Interviewer: The target is a DUF6504 domain-containing protein from a Bacillota bacterium, and the binder, a 76-residue minibinder, covers a largely greasy face built mostly from its strands.
The target sequence: MVEKIDEPVDVMAAFFGGRLVPRLFKWHGRRYAVKEVTSMWTDLEGQFRRYFYAVTTDAPNLYELVFSTKDLRWLLIKIYFD
The starting binder: ELFTKEELKILLEAFMSSNGKPDDFDPGDIFEDEEDIKLYKKAEEKFKKLSEEEQKKRMQEAFKEFLGVDIDFKNQ

Predicted complex (target, then binder):
């Protein structure tokens, strides 16, 4: 089951292994430590590249985050429930 | 050279982690390593003294250097 969220989130991102990856995000006053980045991909919104990350945390769901080079901000766009 | 490569990299990390709002950024909330906090504070002290145009230029350089992307601040 997938729930569409499309909300701003605070994301701590850092370079690891030469790639920028989220390490933690804060959503609705809670901190989610990223355990694994299971997928990374990009697309174009017009001429602006967006960076997508599917991540696991200590919570049971998969979270999909995006950084937009148009808006220069992070969104939590989807939660995948098992 | 005003910034080392490592200084420019940590400035980029902070910029992306602040959602483009550096005034709201607290490095203690984001960086876990005290050495990274010190590096950021040193780099940020130099960065904030730059003009708005030079700040944009240096951030464009960081995105190009570390992500290979050309960003355009006129949509901000």
């Amino acid at each position: 089951m997938v729930e569409k969220i499309d909300e701003p989130v605070d994301v701590m991102a850092a370079f690891f292994g030469g790639r920028l990856v989220p390490r933690l995000f804060k959503w609705h006053g809670r901190r989610y430590a990223v355990k694994e980045v299971t997928s990374m991909w990009t697309d174009l919104e017009g001429q602006f590249r967006r960076y997508f990350y599917a991540v696991t945390t200590d919570a049971p769901n998969l979270y999909e985050l995006v950084f937009s080079t148009k808006d220069l901000r992070w969104l939590l766009i989807k939660i995948y429930f098992d | 050279e005003l910034f080392t490569k490592e200084e420019l990299k940590i400035l980029l990390e902070a910029f992306m982690s602040s959602n483009g709002k550096p005034d709201d950024f607290d490095p203690g909330d984001i960086f876990e390593d005290e050495e990274d906090i010190k590096l950021y504070k040193k780099a940020e002290e130099k960065f904030k003294k730059l003009s708005e145009e030079e700040q944009k230029k240096r951030m464009q350089e960081a995105f190009k250097e570390f992500l290979g992307v050309d960003i355009d601040f006129k949509n901000q």
What does that surface offer?

Designer: Mostly nonpolar side chains: the target's M12, F15, L20, F67, L72 and W74. Basic residues such as R23, K26 and R73 lie around them, with exposed strand backbone at A13 and F15. The binder meets this face with its first and third helices and the loops beside them. Structures and outcomes alike are computed, not measured: each change in binding is read from how a structure prediction model scores that variant's interface.

Interviewer: Round one pairs M16->I in the first helix with F66->H in the third. May I ask whether this variant is predicted to bind more or less avidly than the parent sequence?

Designer: Far more avidly, by prediction, so both replacements carry forward. M16 packs on the target's L20 and F67, and its backbone hydrogen-bonds to W74. I16 keeps all that and also packs on W74. H66 stays against F15, as F66 did, while the binder's L67 gains L20 and Y51. The wider nonpolar contact probably helps, but the round can't divide the credit.

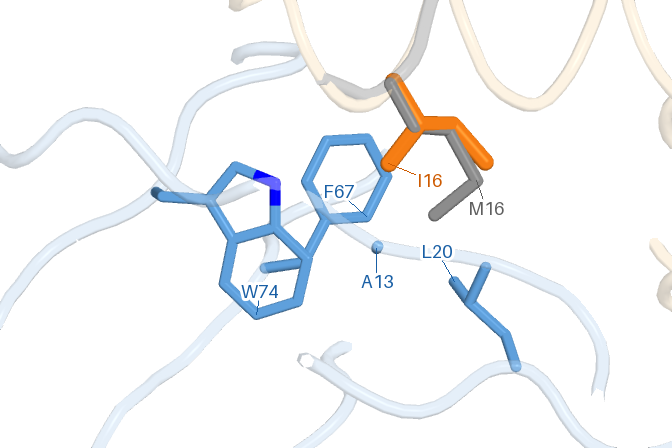
Close-up of M16->I, old side chain gray and new one orange, with the target's A13, L20, F67 and W74 in blue. Here and below, any dashes link polar atoms that lie close in one sampled model; the text goes by what most predictions agree on, which may be fewer bonds.

Interviewer: Next is F73->H, in the loop near the binder's C-terminus. Does it impair predicted binding?

Designer: Yes, predicted binding is impaired, and the parent sequence stays. F73 only grazes the target's L72, and H73 has no steady contact at all. The whole pose shifts: N19 loses its hydrogen bonds to D10 and to the backbone of V9 and W74, while D24 gains contact with K26. A likely reason is that histidine, smaller and more polar, is a poorer partner for leucine.

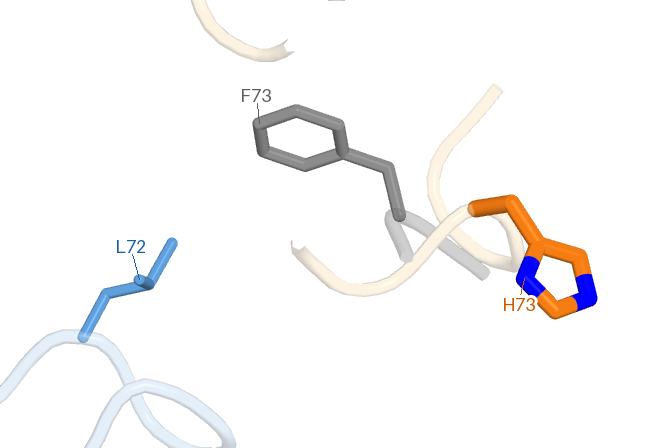
Close-up of F73->H beside the target's L72.

Interviewer: Then S17->A in the first helix, together with F31->Y in a loop. How would you characterise their impact on the bound state?

Designer: The model expects it to be strongly destabilised, so neither is kept. S17's side chain hydrogen-bonds to the backbone of the target's A13. A17 packs on M12 but has no hydroxyl to make that bond. F31 has a marginal contact with M12, which Y31 doesn't hold steadily. The lost hydrogen bond is a plausible cause, though the two changes aren't separated.

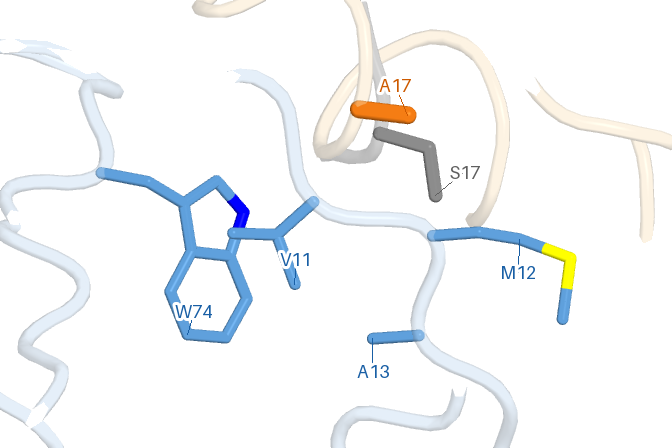
Close-up of S17->A with the target's V11, M12, A13 and W74.

Interviewer: I30->L is a single replacement in a loop. Does the binder bind better with it, according to the model?

Designer: Yes, better, and L30 joins the parent sequence. I30 packs on the target's M12; L30 reaches both M12 and A13. Nearby, the binder's D29 gains a salt bridge with K26. Leucine is the same size as isoleucine but differently branched, and that shape probably lets it cover more of this nonpolar patch.

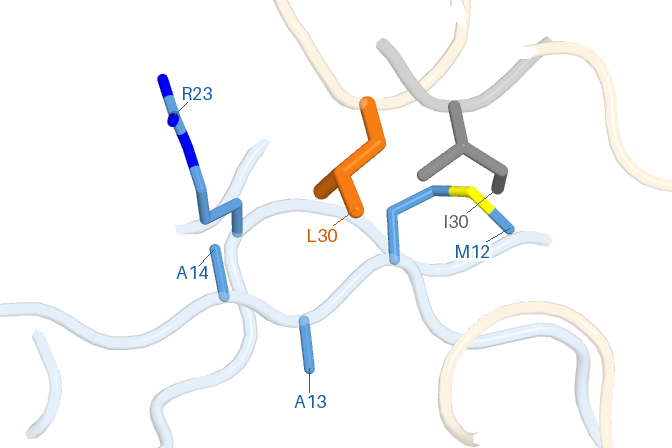
Close-up of I30->L with the target's M12, A13, A14 and R23.

Interviewer: E13->R and I16->L come together, both in the first helix. Your verdict: tighter, looser or the same?

Designer: Much looser, as predicted, and the parent sequence stands. E13 packs on the target's A14 and F15, and its side chain hydrogen-bonds to F15's backbone. I16 covers L20, F67 and W74. For the double variant the model offers no pose it trusts, so the new contacts can't be read. Reversing the charge at 13 may cost that hydrogen bond, but I16->L could equally be at fault.

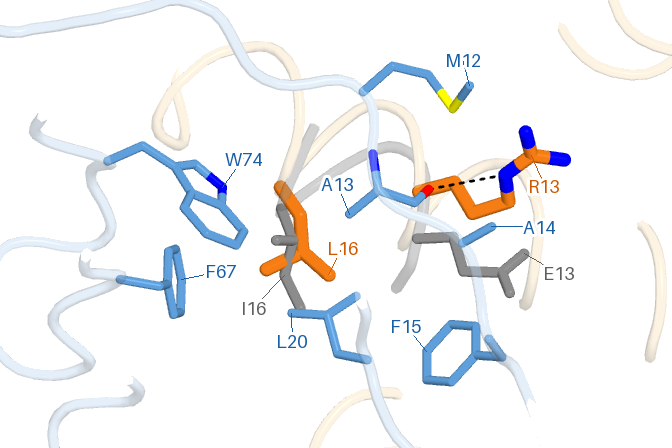
Close-up of E13->R and I16->L with the target's M12, A13, A14, F15, L20, F67 and W74.

Interviewer: L12->I in the first helix is joined by L67->Y in the third. Is this variant predicted to bind more or less avidly?

Designer: Far less avidly, by prediction, and neither is adopted. L12 packs on the target's F15, and L67 on F15 and Y51. Again the model settles on no reliable placement, so there are no new contacts to compare. Tyrosine brings extra bulk and a polar hydroxyl to a greasy spot, which may be part of the trouble; the share due to L12->I is unknown.

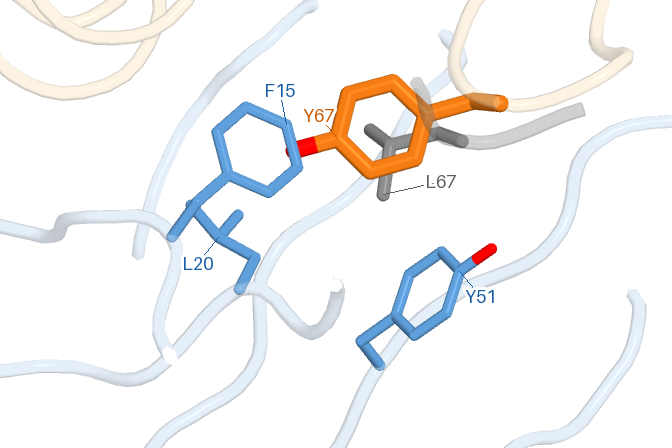
Close-up of L67->Y with the target's F15, L20 and Y51.

Interviewer: This round returns to two earlier positions with E13->K and I16->F. Do they impair predicted binding?

Designer: Yes, severely in the model's estimate, and the parent sequence is unchanged. The contacts at stake are E13's with the target's A14 and F15, and I16's with L20, F67 and W74. The predicted pose is too uncertain to show what replaces them. Lysine swaps an acid for a base, and phenylalanine is bulkier than isoleucine; either could be the problem.

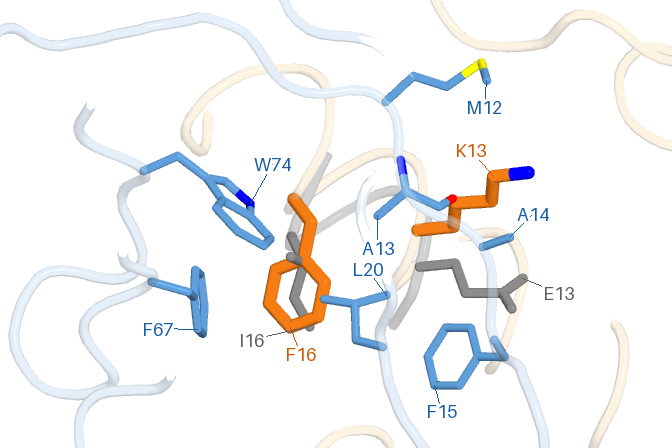
Close-up of E13->K and I16->F with the target's M12, A13, A14, F15, L20, F67 and W74.

Interviewer: Now S17->V in the first helix, with K21->Q in the loop after it. What is their impact on the bound state?

Designer: A large predicted destabilisation, so both are dropped. S17 touches the target's M12 and hydrogen-bonds to A13's backbone. K21 sits near R73, like charge facing like, so a neutral glutamine might look helpful. Yet the model finds no dependable pose. Valine can't make serine's side-chain hydrogen bond, which may matter here, but the pair isn't resolved.

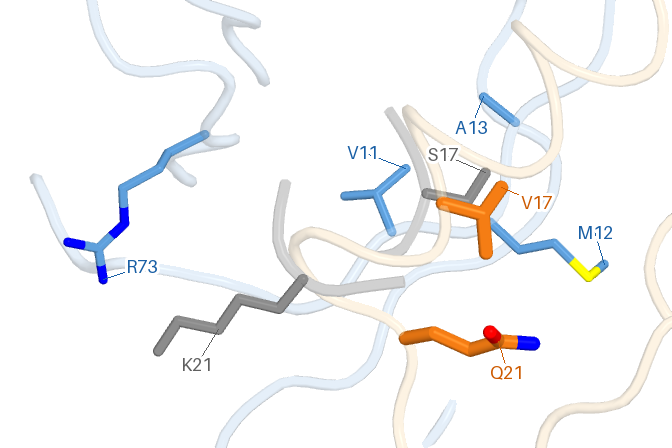
Close-up of S17->V and K21->Q with the target's V11, M12, A13 and R73.

Interviewer: S17->N tests that helix position alone. Does the binder bind better with it, by prediction?

Designer: No, far worse, and S17 stays. N17 still packs on the target's M12, still hydrogen-bonds to A13's backbone, and even packs on A13. The backbone of L67 also gains a hydrogen bond to Y51, while L30 loses A13. These contacts don't explain so large a drop. Asparagine is bulkier than serine, so crowding is a possible reason.

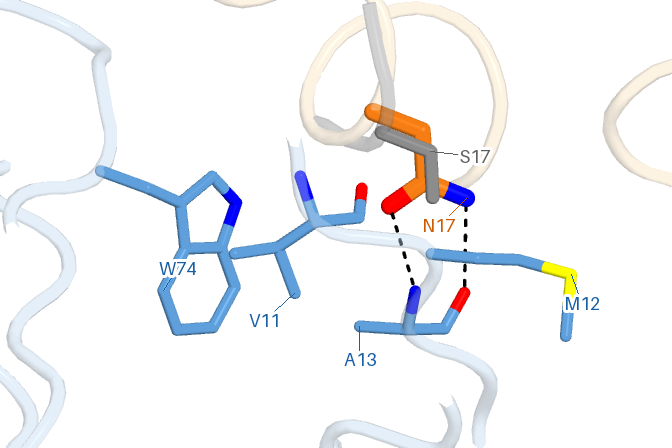
Close-up of S17->N with the target's V11, M12, A13 and W74.

Interviewer: K9->N, early in the first helix. Tighter, looser or the same?

Designer: Looser, the model predicts, so K9 remains. K9 packs on the target's F15, whereas N9 hardly meets it. F73 also loses its contact with L72, though L67's backbone gains a hydrogen bond to Y51. The likely reason is reach: asparagine is shorter than lysine and has less chain to lay against the phenylalanine.

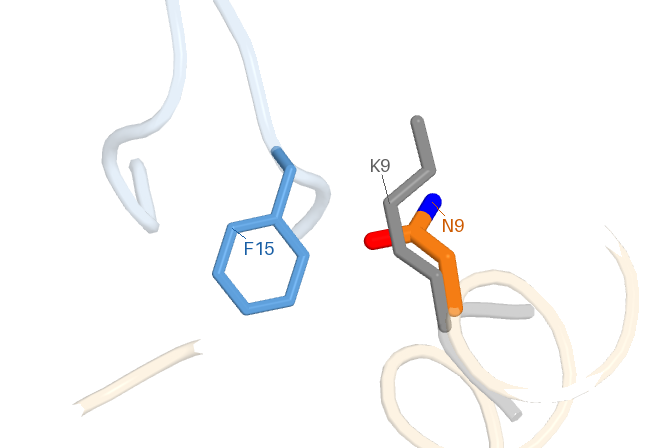
Close-up of K9->N beside the target's F15.

Interviewer: Here L30->I in the loop is combined with H66->K in the third helix. More avid or less, in the prediction?

Designer: Less avid, and the parent sequence holds. I30 keeps the target's M12 but loses A13. K66 still packs on F15. Elsewhere S17 loses M12 and F63 loses L72, against a new hydrogen bond from L67's backbone to Y51. The narrower contact at 30 probably contributes, since the opposite swap helped on its own, but H66->K may too.

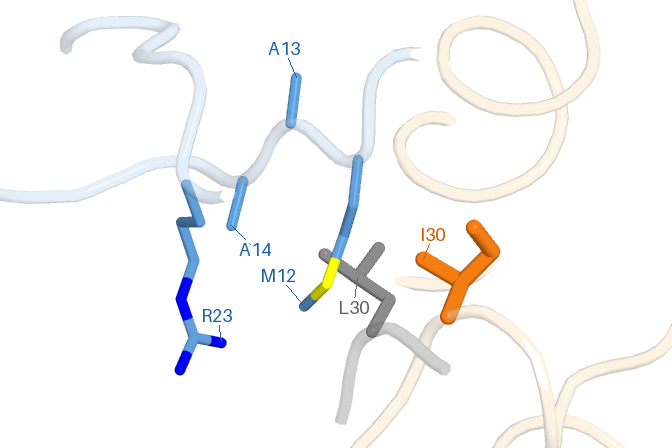
Close-up of L30->I with the target's M12, A13, A14 and R23.

Interviewer: E32->K reverses a charge in the loop. Does that impair predicted binding?

Designer: No, it is predicted to stay about the same, and the parent sequence is kept. E32 forms a salt bridge with the target's R23; K32 has no steady contact. Losing an ion pair without a visible penalty suggests that this one adds little to the predicted binding.

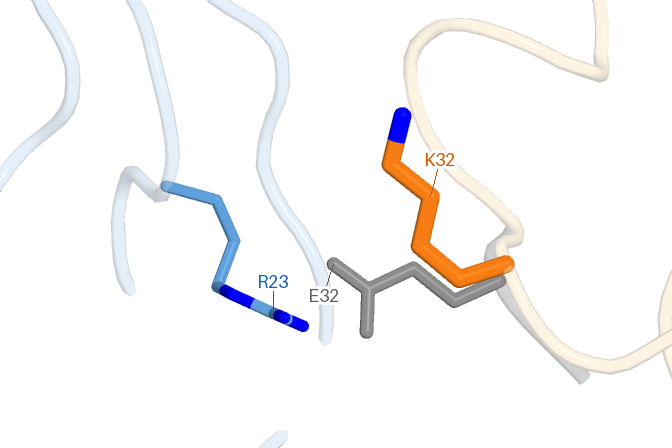
Close-up of E32->K beside the target's R23.

Interviewer: N19->R and V69->E change two loops at once. How do they affect the bound state?

Designer: It is predicted to be essentially unaltered, so neither is carried forward. N19 hydrogen-bonds to the target's D10 and to the backbone of V9 and W74, and packs on R73. R19 instead hydrogen-bonds to L72's backbone and packs on L72 and R73, with its charge close to R73's like charge. V69 makes only light contact, while E69 gains a salt bridge with R49 and a hydrogen bond to Y51. Gains at 69 may offset losses at 19.

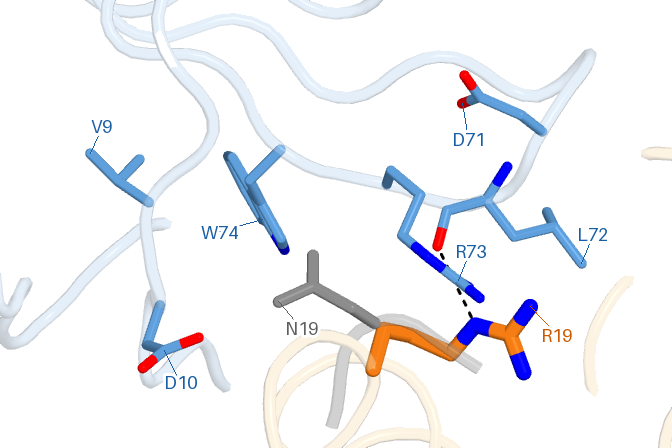
Close-up of N19->R with the target's V9, D10, D71, L72, R73 and W74.

Interviewer: G20->Y puts a large side chain in the loop after the first helix. Does the model expect better binding?

Designer: No, worse, and G20 stays. The glycine just brushes the target's L72, and Y20 finds no steady partner. D29 also loses its salt bridge with K26. A bulky ring where there was no side chain is probably hard to accommodate, and it gains nothing in return.

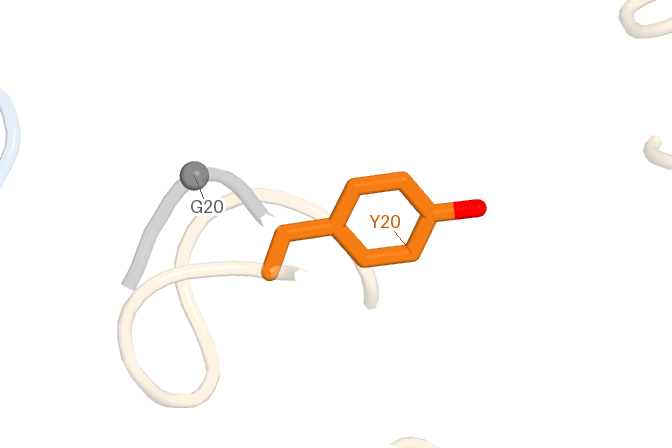
Close-up of G20->Y, with the old binder laid onto the new pose and no target residue near enough to be drawn.

Interviewer: D29->E and I71->V are both loop replacements. Tighter, looser or the same?

Designer: Tighter, by prediction, and both enter the parent sequence. D29 packs on the target's M12 and pairs with K26. E29 keeps both contacts and adds a salt bridge with R31. V71 meets T69 and L72 more lightly than I71 does. Glutamate's longer side chain plausibly helps it engage two basic residues, though I71->V may also play a part.

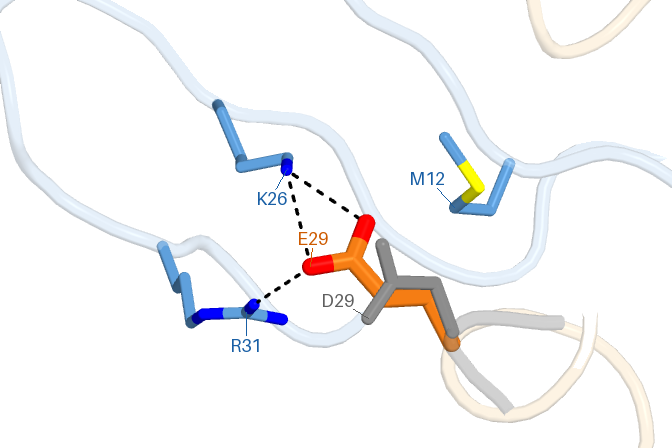
Close-up of D29->E with the target's M12, K26 and R31.

Interviewer: E13->D keeps the acid but shortens it. Is it predicted to bind more or less avidly?

Designer: Less avidly, so E13 stays. D13 keeps the hydrogen bond to the backbone of the target's F15 and the contact with A14, but no longer packs on F15's side chain. K9 gains a hydrogen bond to that same backbone, and I16 gains contact with F15, yet neither makes up for the change. The shorter side chain is the likely cause.

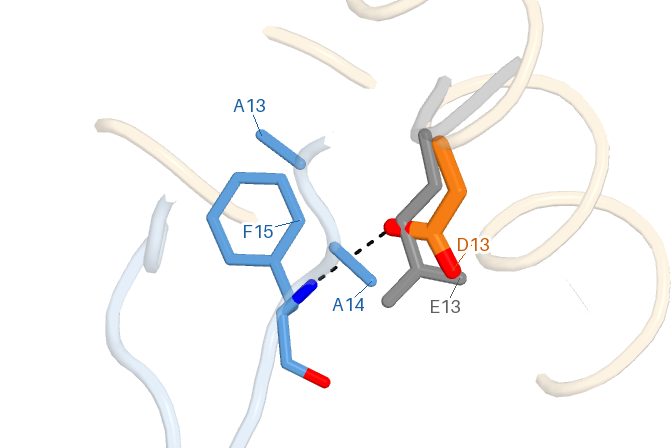
Close-up of E13->D with the target's A13, A14 and F15.

Interviewer: And N19->D with V69->F, back in the two loops. Do they impair predicted binding?

Designer: Yes, by a wide margin in the prediction, and both are rejected. D19 still packs on the target's R73, but loses N19's hydrogen bonds and sits near D10, acid beside acid. F69 trades R49 for T69 and L72. I16's backbone loses its bond to W74, and L67 loses Y51. Charge repulsion at D10 is a reasonable suspect, with V69->F not excluded.

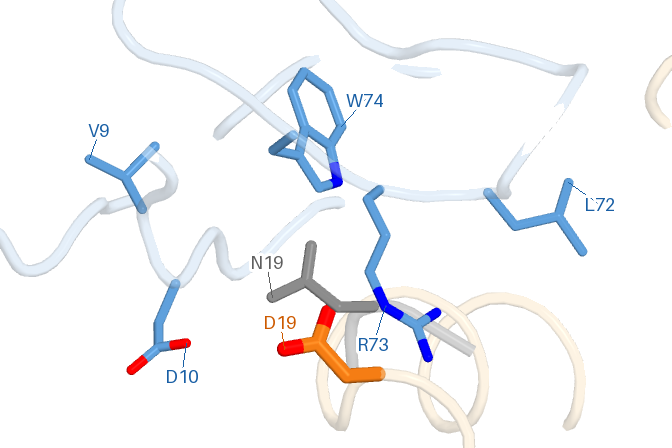
Close-up of N19->D with the target's V9, D10, L72, R73 and W74.

Interviewer: So which sequence stands as the best?

Designer: The one carrying M16->I, D29->E, I30->L, F66->H and I71->V, predicted to bind far better than the start.
The final binder: ELFTKEELKILLEAFISSNGKPDDFDPGELFEDEEDIKLYKKAEEKFKKLSEEEQKKRMQEAFKEHLGVDVDFKNQ

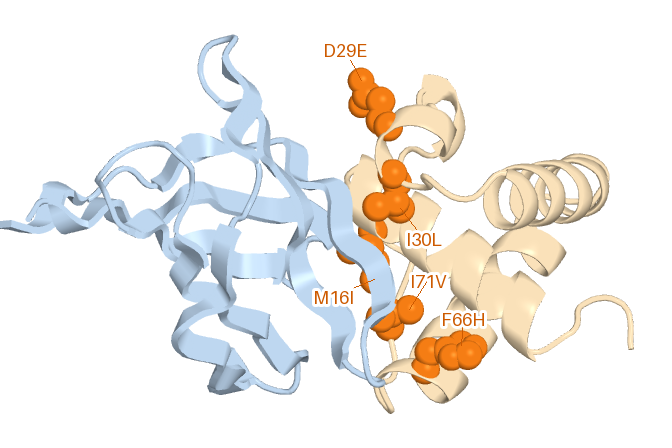
The whole final complex, target pale blue and binder pale orange, with the side chains that differ from the start as orange spheres.

Interviewer: What does this target want from a binder?

Designer: The predictions favor a nonpolar core with a few well-placed polar contacts. L12, I16, F63 and L67 cover the target's F15, L20, F67 and W74. Isoleucine is the best choice seen at 16, though every swap there came with a partner. At 30, leucine is favored over isoleucine for M12 and A13, and F73 is worth keeping against L72.

Around that core, position 9 needs a long side chain to lie along F15. Position 13 wants glutamate: shortening it alone hurts, and the basic versions fail in company. Position 17 wants serine. Asparagine fails there alone, and alanine and valine fail alongside other changes. At 29, an acid suits K26, and glutamate also reaches R31, with its benefit shared with I71->V.

What to avoid is an acid at 19, near D10, and bulk at 20, with the first less certain because V69->F came with it. Position 32 looks free to vary, since even a reversed charge there leaves the prediction about the same. Whether any of these designs binds in reality is still unknown.